Side-chain changes in a nanobody modelled against a mycobacterial MftR C-terminal domain-containing protein

Target sequence: MDSTFRFLGADAAELLDEFLGRRHPDLRERVRRSGTVPASDAELIMVALSEELTNNLDEDWEPAGYGRTVSAVMAAFNRTRIAEWP

Starting nanobody (VHH) sequence: QVQLAESGGGLVQAGGSLRLSCAASGRGFIILFMGWFRQAPGKERDFVAGINWLSGSTYYADSVKGRFTITRDNYKNTLYLQMDSLKPEDTAVYYCKGIATTAGSPEPISVWGQGTLVTVSS

Modelled complex:
């Protein structure tokens, strides 16, 4: 596994890397080649994860099955980026 | 913590329109999804419409497609539901729901508003 996402912890980084390889290979390659995740790419990653989460919600719009995994990865990714929000 | 507050419910004649609002407030959160559910007396709560906050993608129950429009205001962290061509069958308590991340939790949280009553008379 590339160290690009080490800030997430091993499990979350592996899942994100595999997810990007399947759904957004150009974005995965860009961040892997640069070794960094600029703010614009981080936004794209969060948008991509949110769309995957939408496809994995139950009828009450709660994360279910794989959706719980996706939501946990989003939370981990976002924890390093959360500033004070209104 | 994050809190949701609905407003805009009321009594309206069939064929009329209402606009519901749901304001998200608090500190240290990022909204992932917001949406509307409704519960008629004696019935289970049903999905109405939702929006992926990050992408802007919208989703509608078949029963409201073409009549209801969901939108958002990122500056105010506020969700809107424009309800047109209202029918007596739309009578229900409408609940706002959000899924958000917070700095203090390893998992996203679900938050519900208190509900706002919409009554559509024939």
């Amino acid at each position: 596994m590339d160290s690009t996402f080490r800030f997430l912890g091993a499990d979350a980084a592996e899942l994100l890397d595999e997810f990007l390889g399947r759904r957004h290979p150009d974005l995965r390659e860009r961040v892997r080649r640069s070794g960094t995740v600029p703010a614009s790419d981080a936004e794209l990653i969060m948008v991509a994860l949110s769309e995957e989460l939408t496809n994995n919600l139950d009828e009450d719009w709660e994360p279910a099955g794989y959706g719980r995994t996706v939501s946990a990865v989003m939370a981990a990714f976002n924890r390093t980026r959360i500033a004070e929000w209104p | 913590q994050v809190q949701l507050a609905e407003s805009g419910g009321g009594l309206v004649q069939a064929g009329g329109s209402l606009r519901l609002s749901c304001a998200a407030s608090g500190r240290g959160f990022i909204i992932l999804f917001m949406g509307w559910f409704r519960q008629a007396p004696g019935k289970e709560r049903d999905f109405v419409a939702g929006i992926n906050w990050l992408s802007g993608s919208t989703y509608y129950a078949d029963s409201v497609k073409g009549r209801f429009t969901i939108t958002r205001d990122n500056y105010k962290n506020t969700l809107y539901l424009q309800m047109d061509s209202l029918k007596p069958e739309d009578t229900a308590v409408y609940y706002c729901k959000g899924i958000a991340t917070t700095a203090g939790s390893p998992e996203p949280i679900s938050v519900w508003g208190q509900g706002t009553l919409v009554t559509v008379s024939s």

The site comprised two helical stretches of the target, Met46 to Thr54 and Ser71 to Arg79, and the intervening loop bearing Asp60, Trp61, Glu62 and Pro63. Numbering is sequential along each chain and follows no antibody scheme. All structures and effects described here were computed, not measured. Each candidate was made by swapping binder residues in the best design so far, termed the working design.

1. Engineered into the starting design, p.Pro106Arg preserved predicted binding and was not retained. The CDR3 proline had only grazed target Ala75 and Arg79. Arginine brought a like charge close to the latter, without evident net cost.

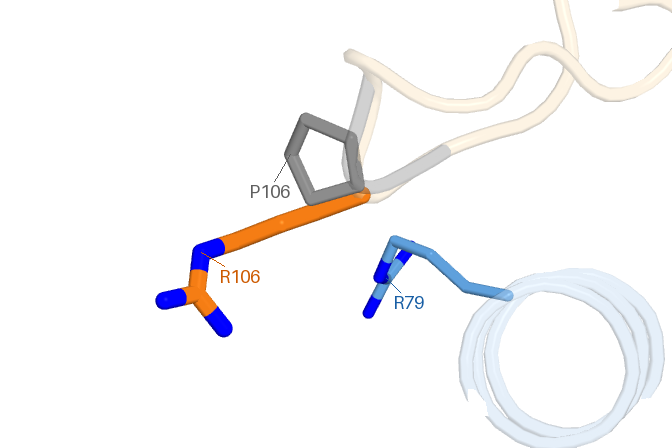
The p.Pro106Arg swap near target Arg79, with the old side chain gray, the new one orange and target residues blue. Only one of the repeated predictions is pictured each time, with dashes for its possible hydrogen bonds; a bond that most other predictions lack is treated as absent in the text.

2. Following p.Pro108Leu, the nanobody was predicted to bind more strongly, and this became the working design. Leucine kept the CDR3 proline's packing against target Ser71 and Ala75 and also reached Met74, while binder Lys97 and Ile99 settled against target Trp61. Better nonpolar coverage probably outweighed the loss of hydrogen bonds from binder Asn52.

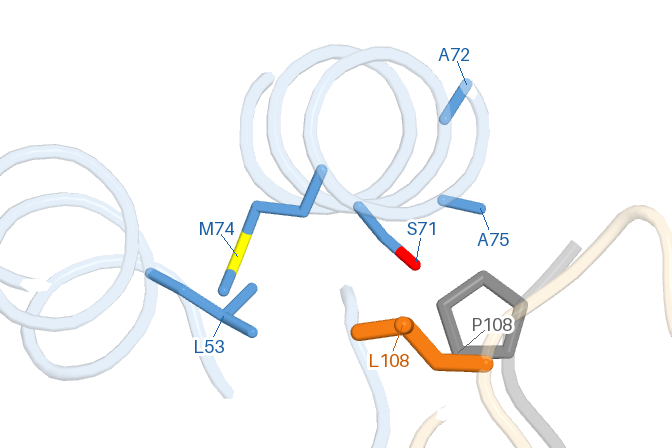
The p.Pro108Leu swap with target Leu53, Ser71, Ala72, Met74 and Ala75.

3. As a variant of the working design, p.Ile99Val was an equally effective binder in the model and was set aside. Isoleucine in CDR3 had rested on target Trp61, which the shorter valine hardly reached, suggesting that this contact was dispensable.

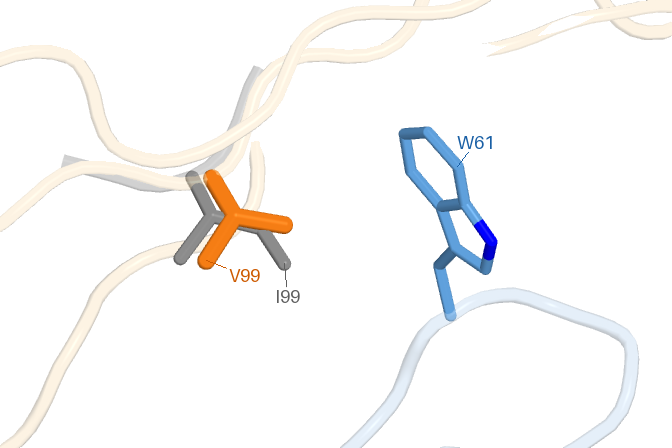
The p.Ile99Val swap beside target Trp61.

4. The binder was changed by p.Leu32Ile, which enhanced predicted binding and was carried forward. Both isomers packed against target Met74 from CDR1, so the local contacts did not explain the gain. It may have arisen in CDR3, where Glu107 gained a salt bridge to target Arg68 and packing on Ala72, and the Leu108 backbone hydrogen-bonded to target Ser71.

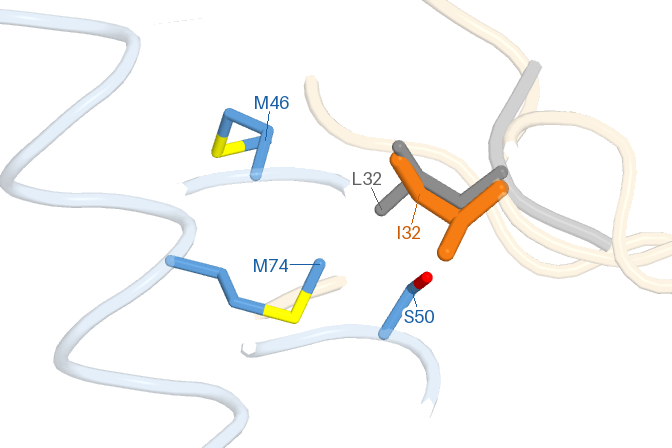
The p.Leu32Ile swap with target Met46, Ser50 and Met74.

5. Computed affinity after p.Pro106Gln stood level with that of the working design, which was kept. Glutamine, like proline, merely skimmed target Ala72, Ala75 and Arg79, and its amide found no steady partner.

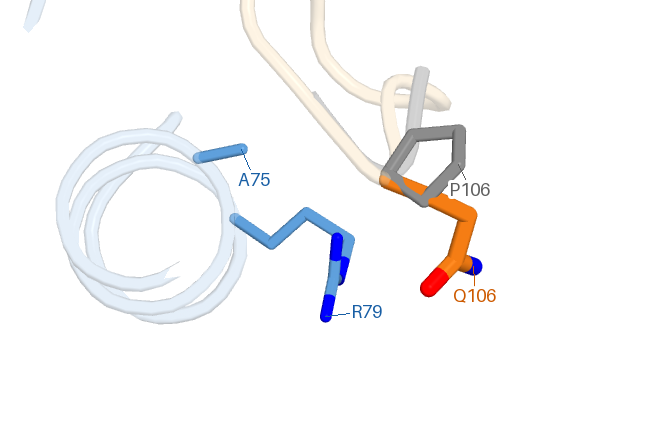
The p.Pro106Gln swap near target Ala75 and Arg79.

6. With p.Ser57Arg, predicted affinity was neither raised nor lowered, and the swap was dropped. The CDR2 serine had no stable contact in the working design, whereas arginine formed a salt bridge with target Glu51. Such pairs can yield little when the charges are already well solvated.

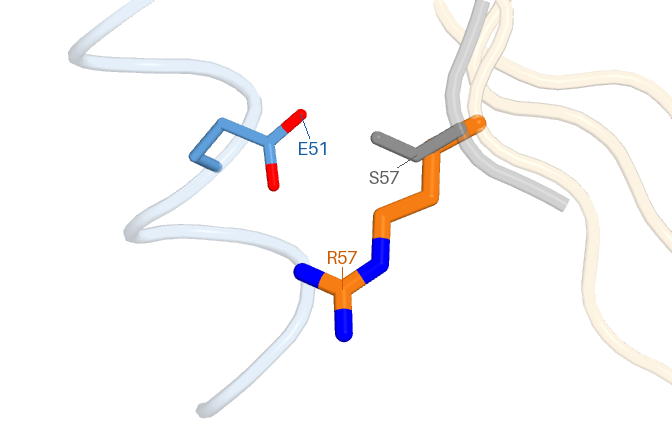
The p.Ser57Arg swap beside target Glu51.

7. Introducing p.Ile30Asp preserved modelled binding, and the working design stood. In CDR1, a glancing contact with target Asn78 became a hydrogen bond, which perhaps only repaid the cost of drawing a carboxylate away from water.

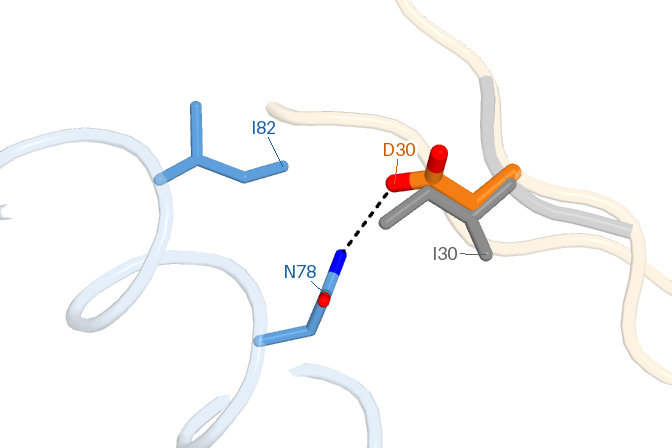
The p.Ile30Asp swap with target Asn78 and Ile82.

8. Following p.Phe33Asp, p.Leu54Asp and p.Ser105Gly, the candidate was predicted to bind more weakly and was discarded. Phe33 in CDR1 had spanned target Ser50, Leu53, Thr54 and Trp61; aspartate kept only the last two, hydrogen-bonding to Thr54. Asp54 in CDR2 held target Val47 but lost Met46, and Gly105 in CDR3 lost a backbone hydrogen bond to target Arg79. Placing acids against largely nonpolar surface was a plausible cause, although no swap was isolated.

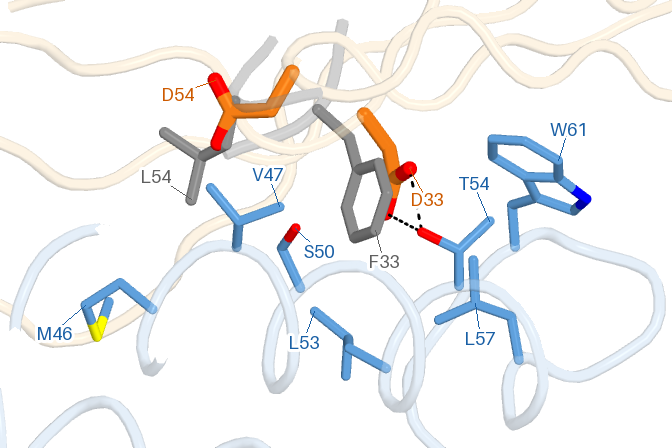
The p.Phe33Asp and p.Leu54Asp swaps with target Met46, Val47, Ser50, Leu53, Thr54 and Trp61.

9. The variant combining p.Phe33Ser, p.Ser55Tyr and p.Leu108Gly was a far weaker binder in the model and was rejected. Ser33 hydrogen-bonded to target Thr54 and still met Trp61, but lost Ser50 and Leu53. Gly108 kept the backbone bond to target Ser71 while giving up packing there and on Met74. Tyr55 in CDR2 turned a light touch on target Val47 into packing, apparently too little to offset the removal of two large hydrophobic side chains.

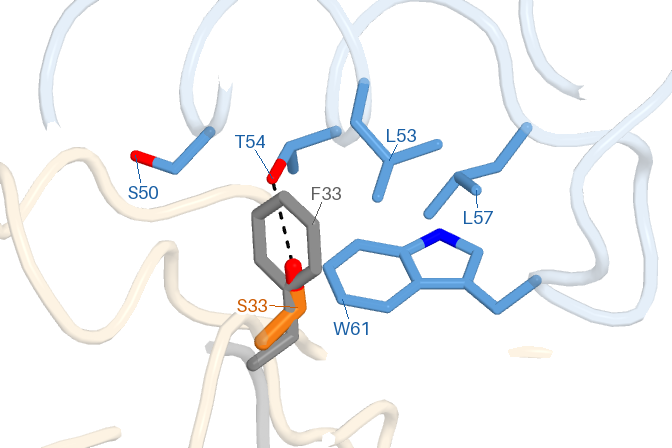
The p.Phe33Ser swap with target Ser50, Leu53, Thr54, Leu57 and Trp61.

10. The swap p.Ile30Tyr had no net effect on predicted binding and was not adopted. Despite its size, tyrosine only brushed target Asn78, as isoleucine had, consistent with a position at the rim of the interface.

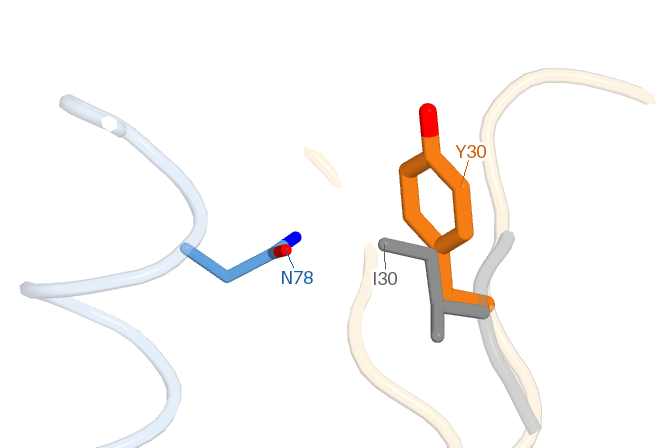
The p.Ile30Tyr swap near target Asn78.

11. After p.Lys97Phe, p.Thr101Phe and p.Glu107Gln, all in CDR3, computed affinity stood below that of the working design, which was kept. Lys97 had hydrogen-bonded to the backbone of target Asp60 and Trp61 and formed a salt bridge with Glu62; phenylalanine retained only the packing on Trp61. Gln107 lost the salt bridge to target Arg68. Phe101 extended threonine's contact with target Asn78 to Met74 and Ala75, but the lost polar interactions probably mattered more.

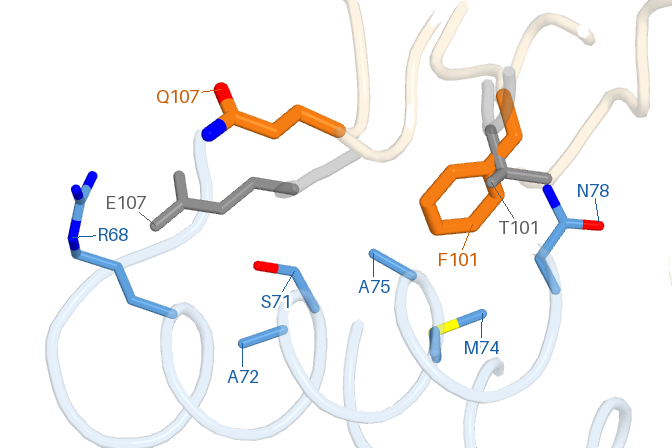
The p.Thr101Phe and p.Glu107Gln swaps with target Arg68, Ala72, Met74, Ala75 and Asn78.

12. With p.Lys97Asn alone, predicted affinity was sharply lowered, and the candidate was discarded. Asparagine made no lasting contact with the target, and binder Ile99 also left target Trp61. The acidic loop appeared to need lysine's reach and positive charge, which neither asparagine nor phenylalanine supplied.

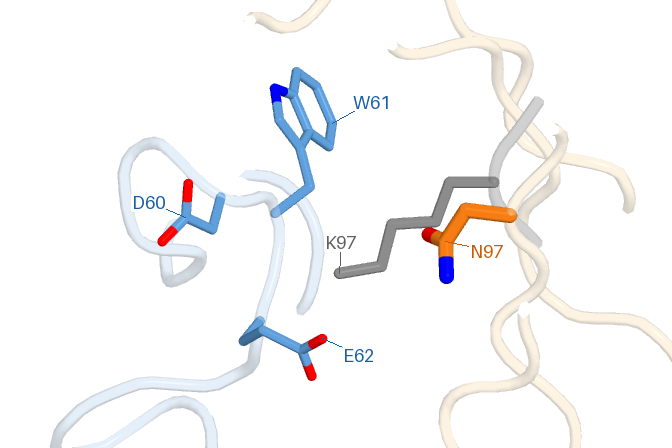
The p.Lys97Asn swap with target Asp60, Trp61 and Glu62.

13. Engineered together, p.Phe33Val, p.Thr101His and p.Pro106Gln tightened predicted binding, and all three entered the working design. Valine kept only target Trp61 of the phenylalanine's partners, while binder Asn52 regained hydrogen bonds to target Ser50 and Thr54. His101 added packing on target Ala75 and a hydrogen bond to Asn78. Gln106 now lay against target Arg79 and hydrogen-bonded to it through both backbone and side chain. Glutamine had made no difference alone, so any contribution presumably depended on its companions; no single swap could be credited.

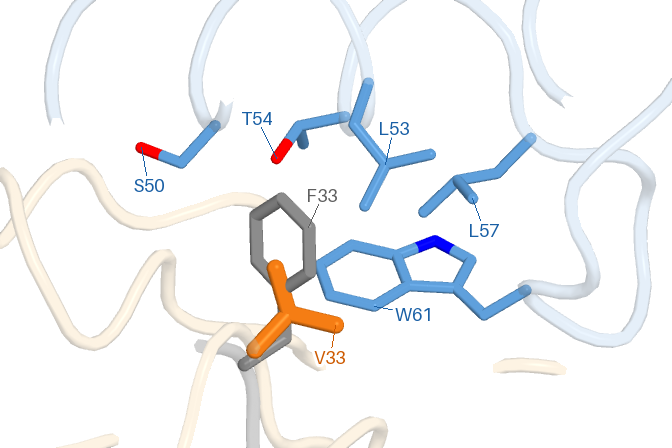
The p.Phe33Val swap with target Ser50, Leu53, Thr54, Leu57 and Trp61.

14. Following p.His101Leu, p.Ser105Arg and p.Gln106Ser, the nanobody was expected to bind more weakly, and the swaps were dropped. Leu101 still packed against target Ala75 and Asn78 but could not replace histidine's hydrogen bond. Ser106 lost the hold on target Arg79, and Arg105, like the serine before it, scarcely met the target. Loss of hydrogen bonding along this helix was the likeliest explanation.

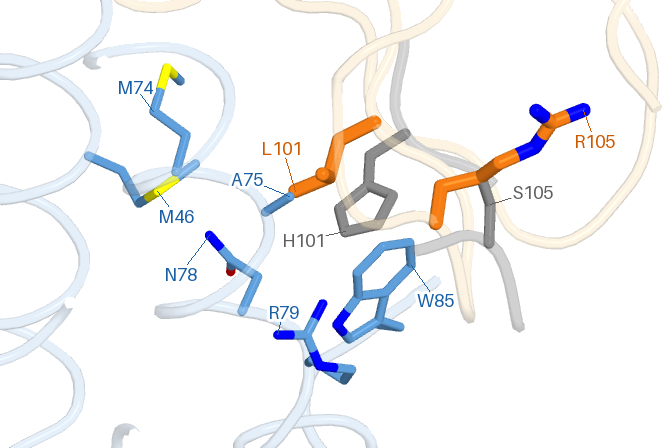
The p.His101Leu and p.Ser105Arg swaps with target Met74, Ala75, Asn78 and Arg79.

15. As a variant of the working design, the combination of p.Ile30Met, p.Ile99Val and p.Leu108Gln was a weaker predicted binder and was not kept. Met30 packed on target Asn78, and Val99 preserved isoleucine's contact with target Pro63. Gln108 exchanged leucine's packing on target Ser71, Met74 and Ala75 for contact with Pro63 and a hydrogen bond to Ser71, while binder Gln106 lost its bonds to target Arg79. Since positions 30 and 99 had tolerated single swaps, the polar residue at 108 was the leading suspect.

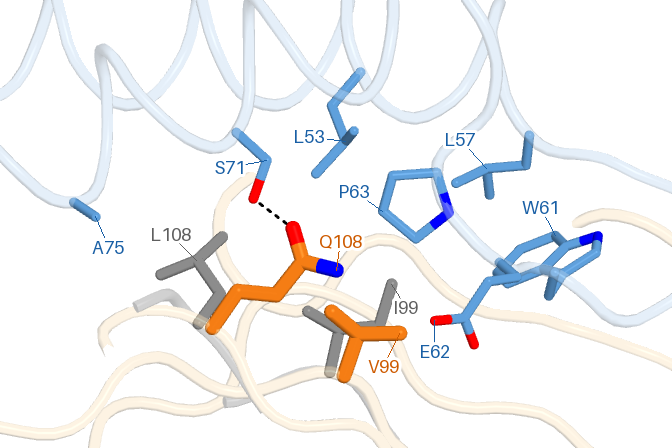
The p.Leu108Gln and p.Ile99Val swaps with target Trp61, Pro63, Ser71 and Ala75.

16. The binder was changed by p.Asn52Glu, with no net effect on modelled binding, so asparagine stayed. The CDR2 hydrogen bonds to target Ser50 and Thr54 gave way to packing against Glu51 and Thr54. Those bonds therefore seemed replaceable, even by an acid lying next to another acid.

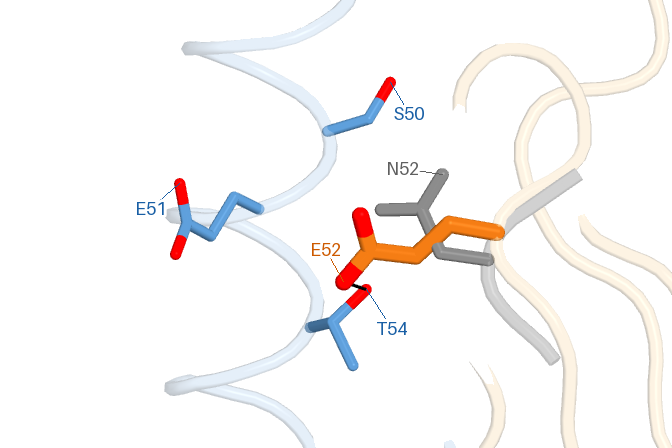
The p.Asn52Glu swap with target Ser50, Glu51 and Thr54.

17. Predicted affinity after p.Asn52Ser, p.Ile99Phe and p.Ser105Asp stood below that of the working design, which remained in place. Ser52 made only faint contact where asparagine had hydrogen-bonded, and Asp105 lost serine's slight contact with target Arg79. Phe99 added target Leu53 to Pro63, but binder Gln106 lost packing and a hydrogen bond at target Arg79, and binder Leu108 left target Ser71. A disturbed CDR3 may have contributed, though the causes could not be separated.

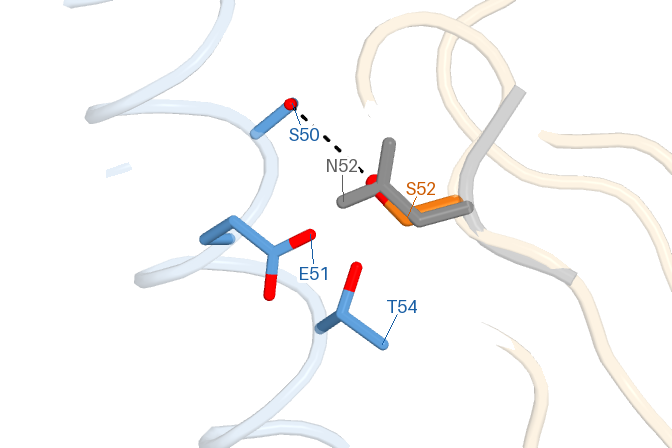
The p.Asn52Ser swap with target Ser50, Glu51 and Thr54.

18. With p.Ile30Leu, computed affinity was neither raised nor lowered, and the swap was set aside. Leucine packed against target Pro86 where isoleucine had grazed Asn78, again suggesting a permissive position.

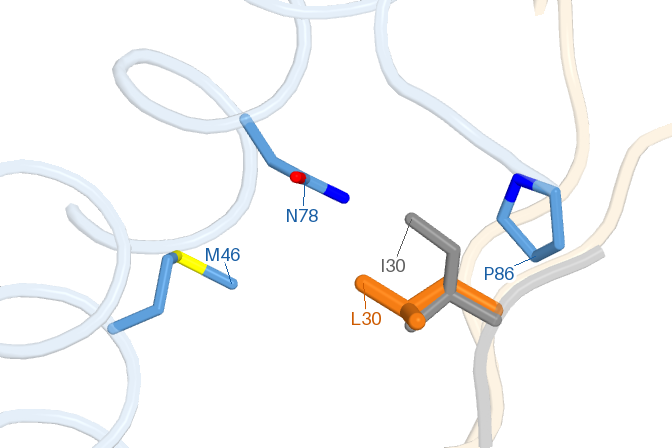
The p.Ile30Leu swap with target Met46, Asn78 and Pro86.

19. Engineered into the working design, p.Gly50Asp greatly loosened predicted binding and was rejected. The CDR2 glycine had lain just within reach of target Trp61, and aspartate pressed against it. Binder Phe47 lost its contact with that ring, Phe37 with target Asp60, and Tyr59 with target Thr54, although Lys97 and Ile99 gained packing on Trp61. A charged side chain probably crowded the aromatic cradle that held the tryptophan.

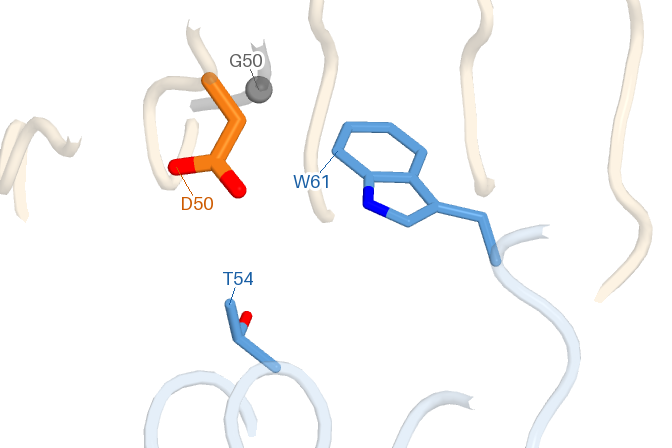
The p.Gly50Asp swap with target Thr54 and Trp61.

The best design overall was candidate 13, carrying p.Leu32Ile, p.Phe33Val, p.Thr101His, p.Pro106Gln and p.Pro108Leu. It was predicted to bind far better than the starting nanobody, and its interface was modelled with confidence.

Final sequence: QVQLAESGGGLVQAGGSLRLSCAASGRGFIIIVMGWFRQAPGKERDFVAGINWLSGSTYYADSVKGRFTITRDNYKNTLYLQMDSLKPEDTAVYYCKGIAHTAGSQELISVWGQGTLVTVSS

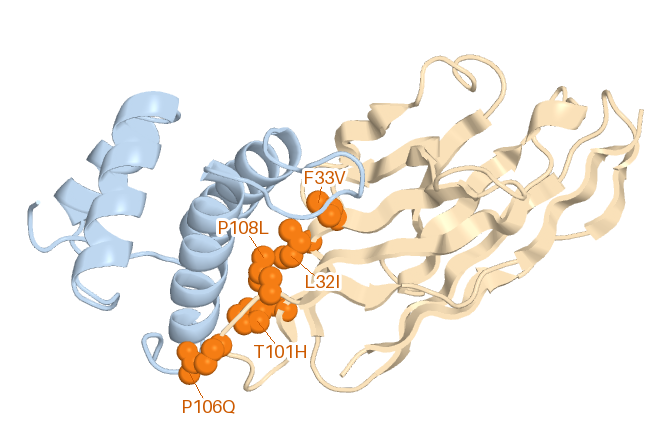
The whole final complex, with the target pale blue, the binder pale orange and side chains differing from the start as orange spheres.

The predictions favored a binder that enclosed target Trp61 and met the acidic residues beside it with positive charge. The clearest preferences were for lysine at binder position 97, bonding to the loop backbone and target Glu62, and for glycine at 50, leaving room for the tryptophan among binder Val33, Phe37, Phe47 and Tyr59. Binder Arg45 and Ser110 also engaged target Asp60 and Glu62, respectively, but were never varied.

On the helices, the models favored aliphatic side chains, Ile32 and Leu108, against target Met74. Less certainly, because the evidence came from combined swaps, they favored Leu54 against target Met46 and Val47, and the hydrogen-bonding pair His101 and Gln106 against target Asn78 and Arg79. Binder positions 30, 52, 57 and 99 tolerated the single swaps tried, and an added polar contact at 30 or 57 brought no predicted gain. The changes most clearly to be avoided were loss of the lysine at 97 and an acid at 50; small polar residues at 33, an acid at 54, and glycine or glutamine at 108 appeared only in candidates predicted to bind less well.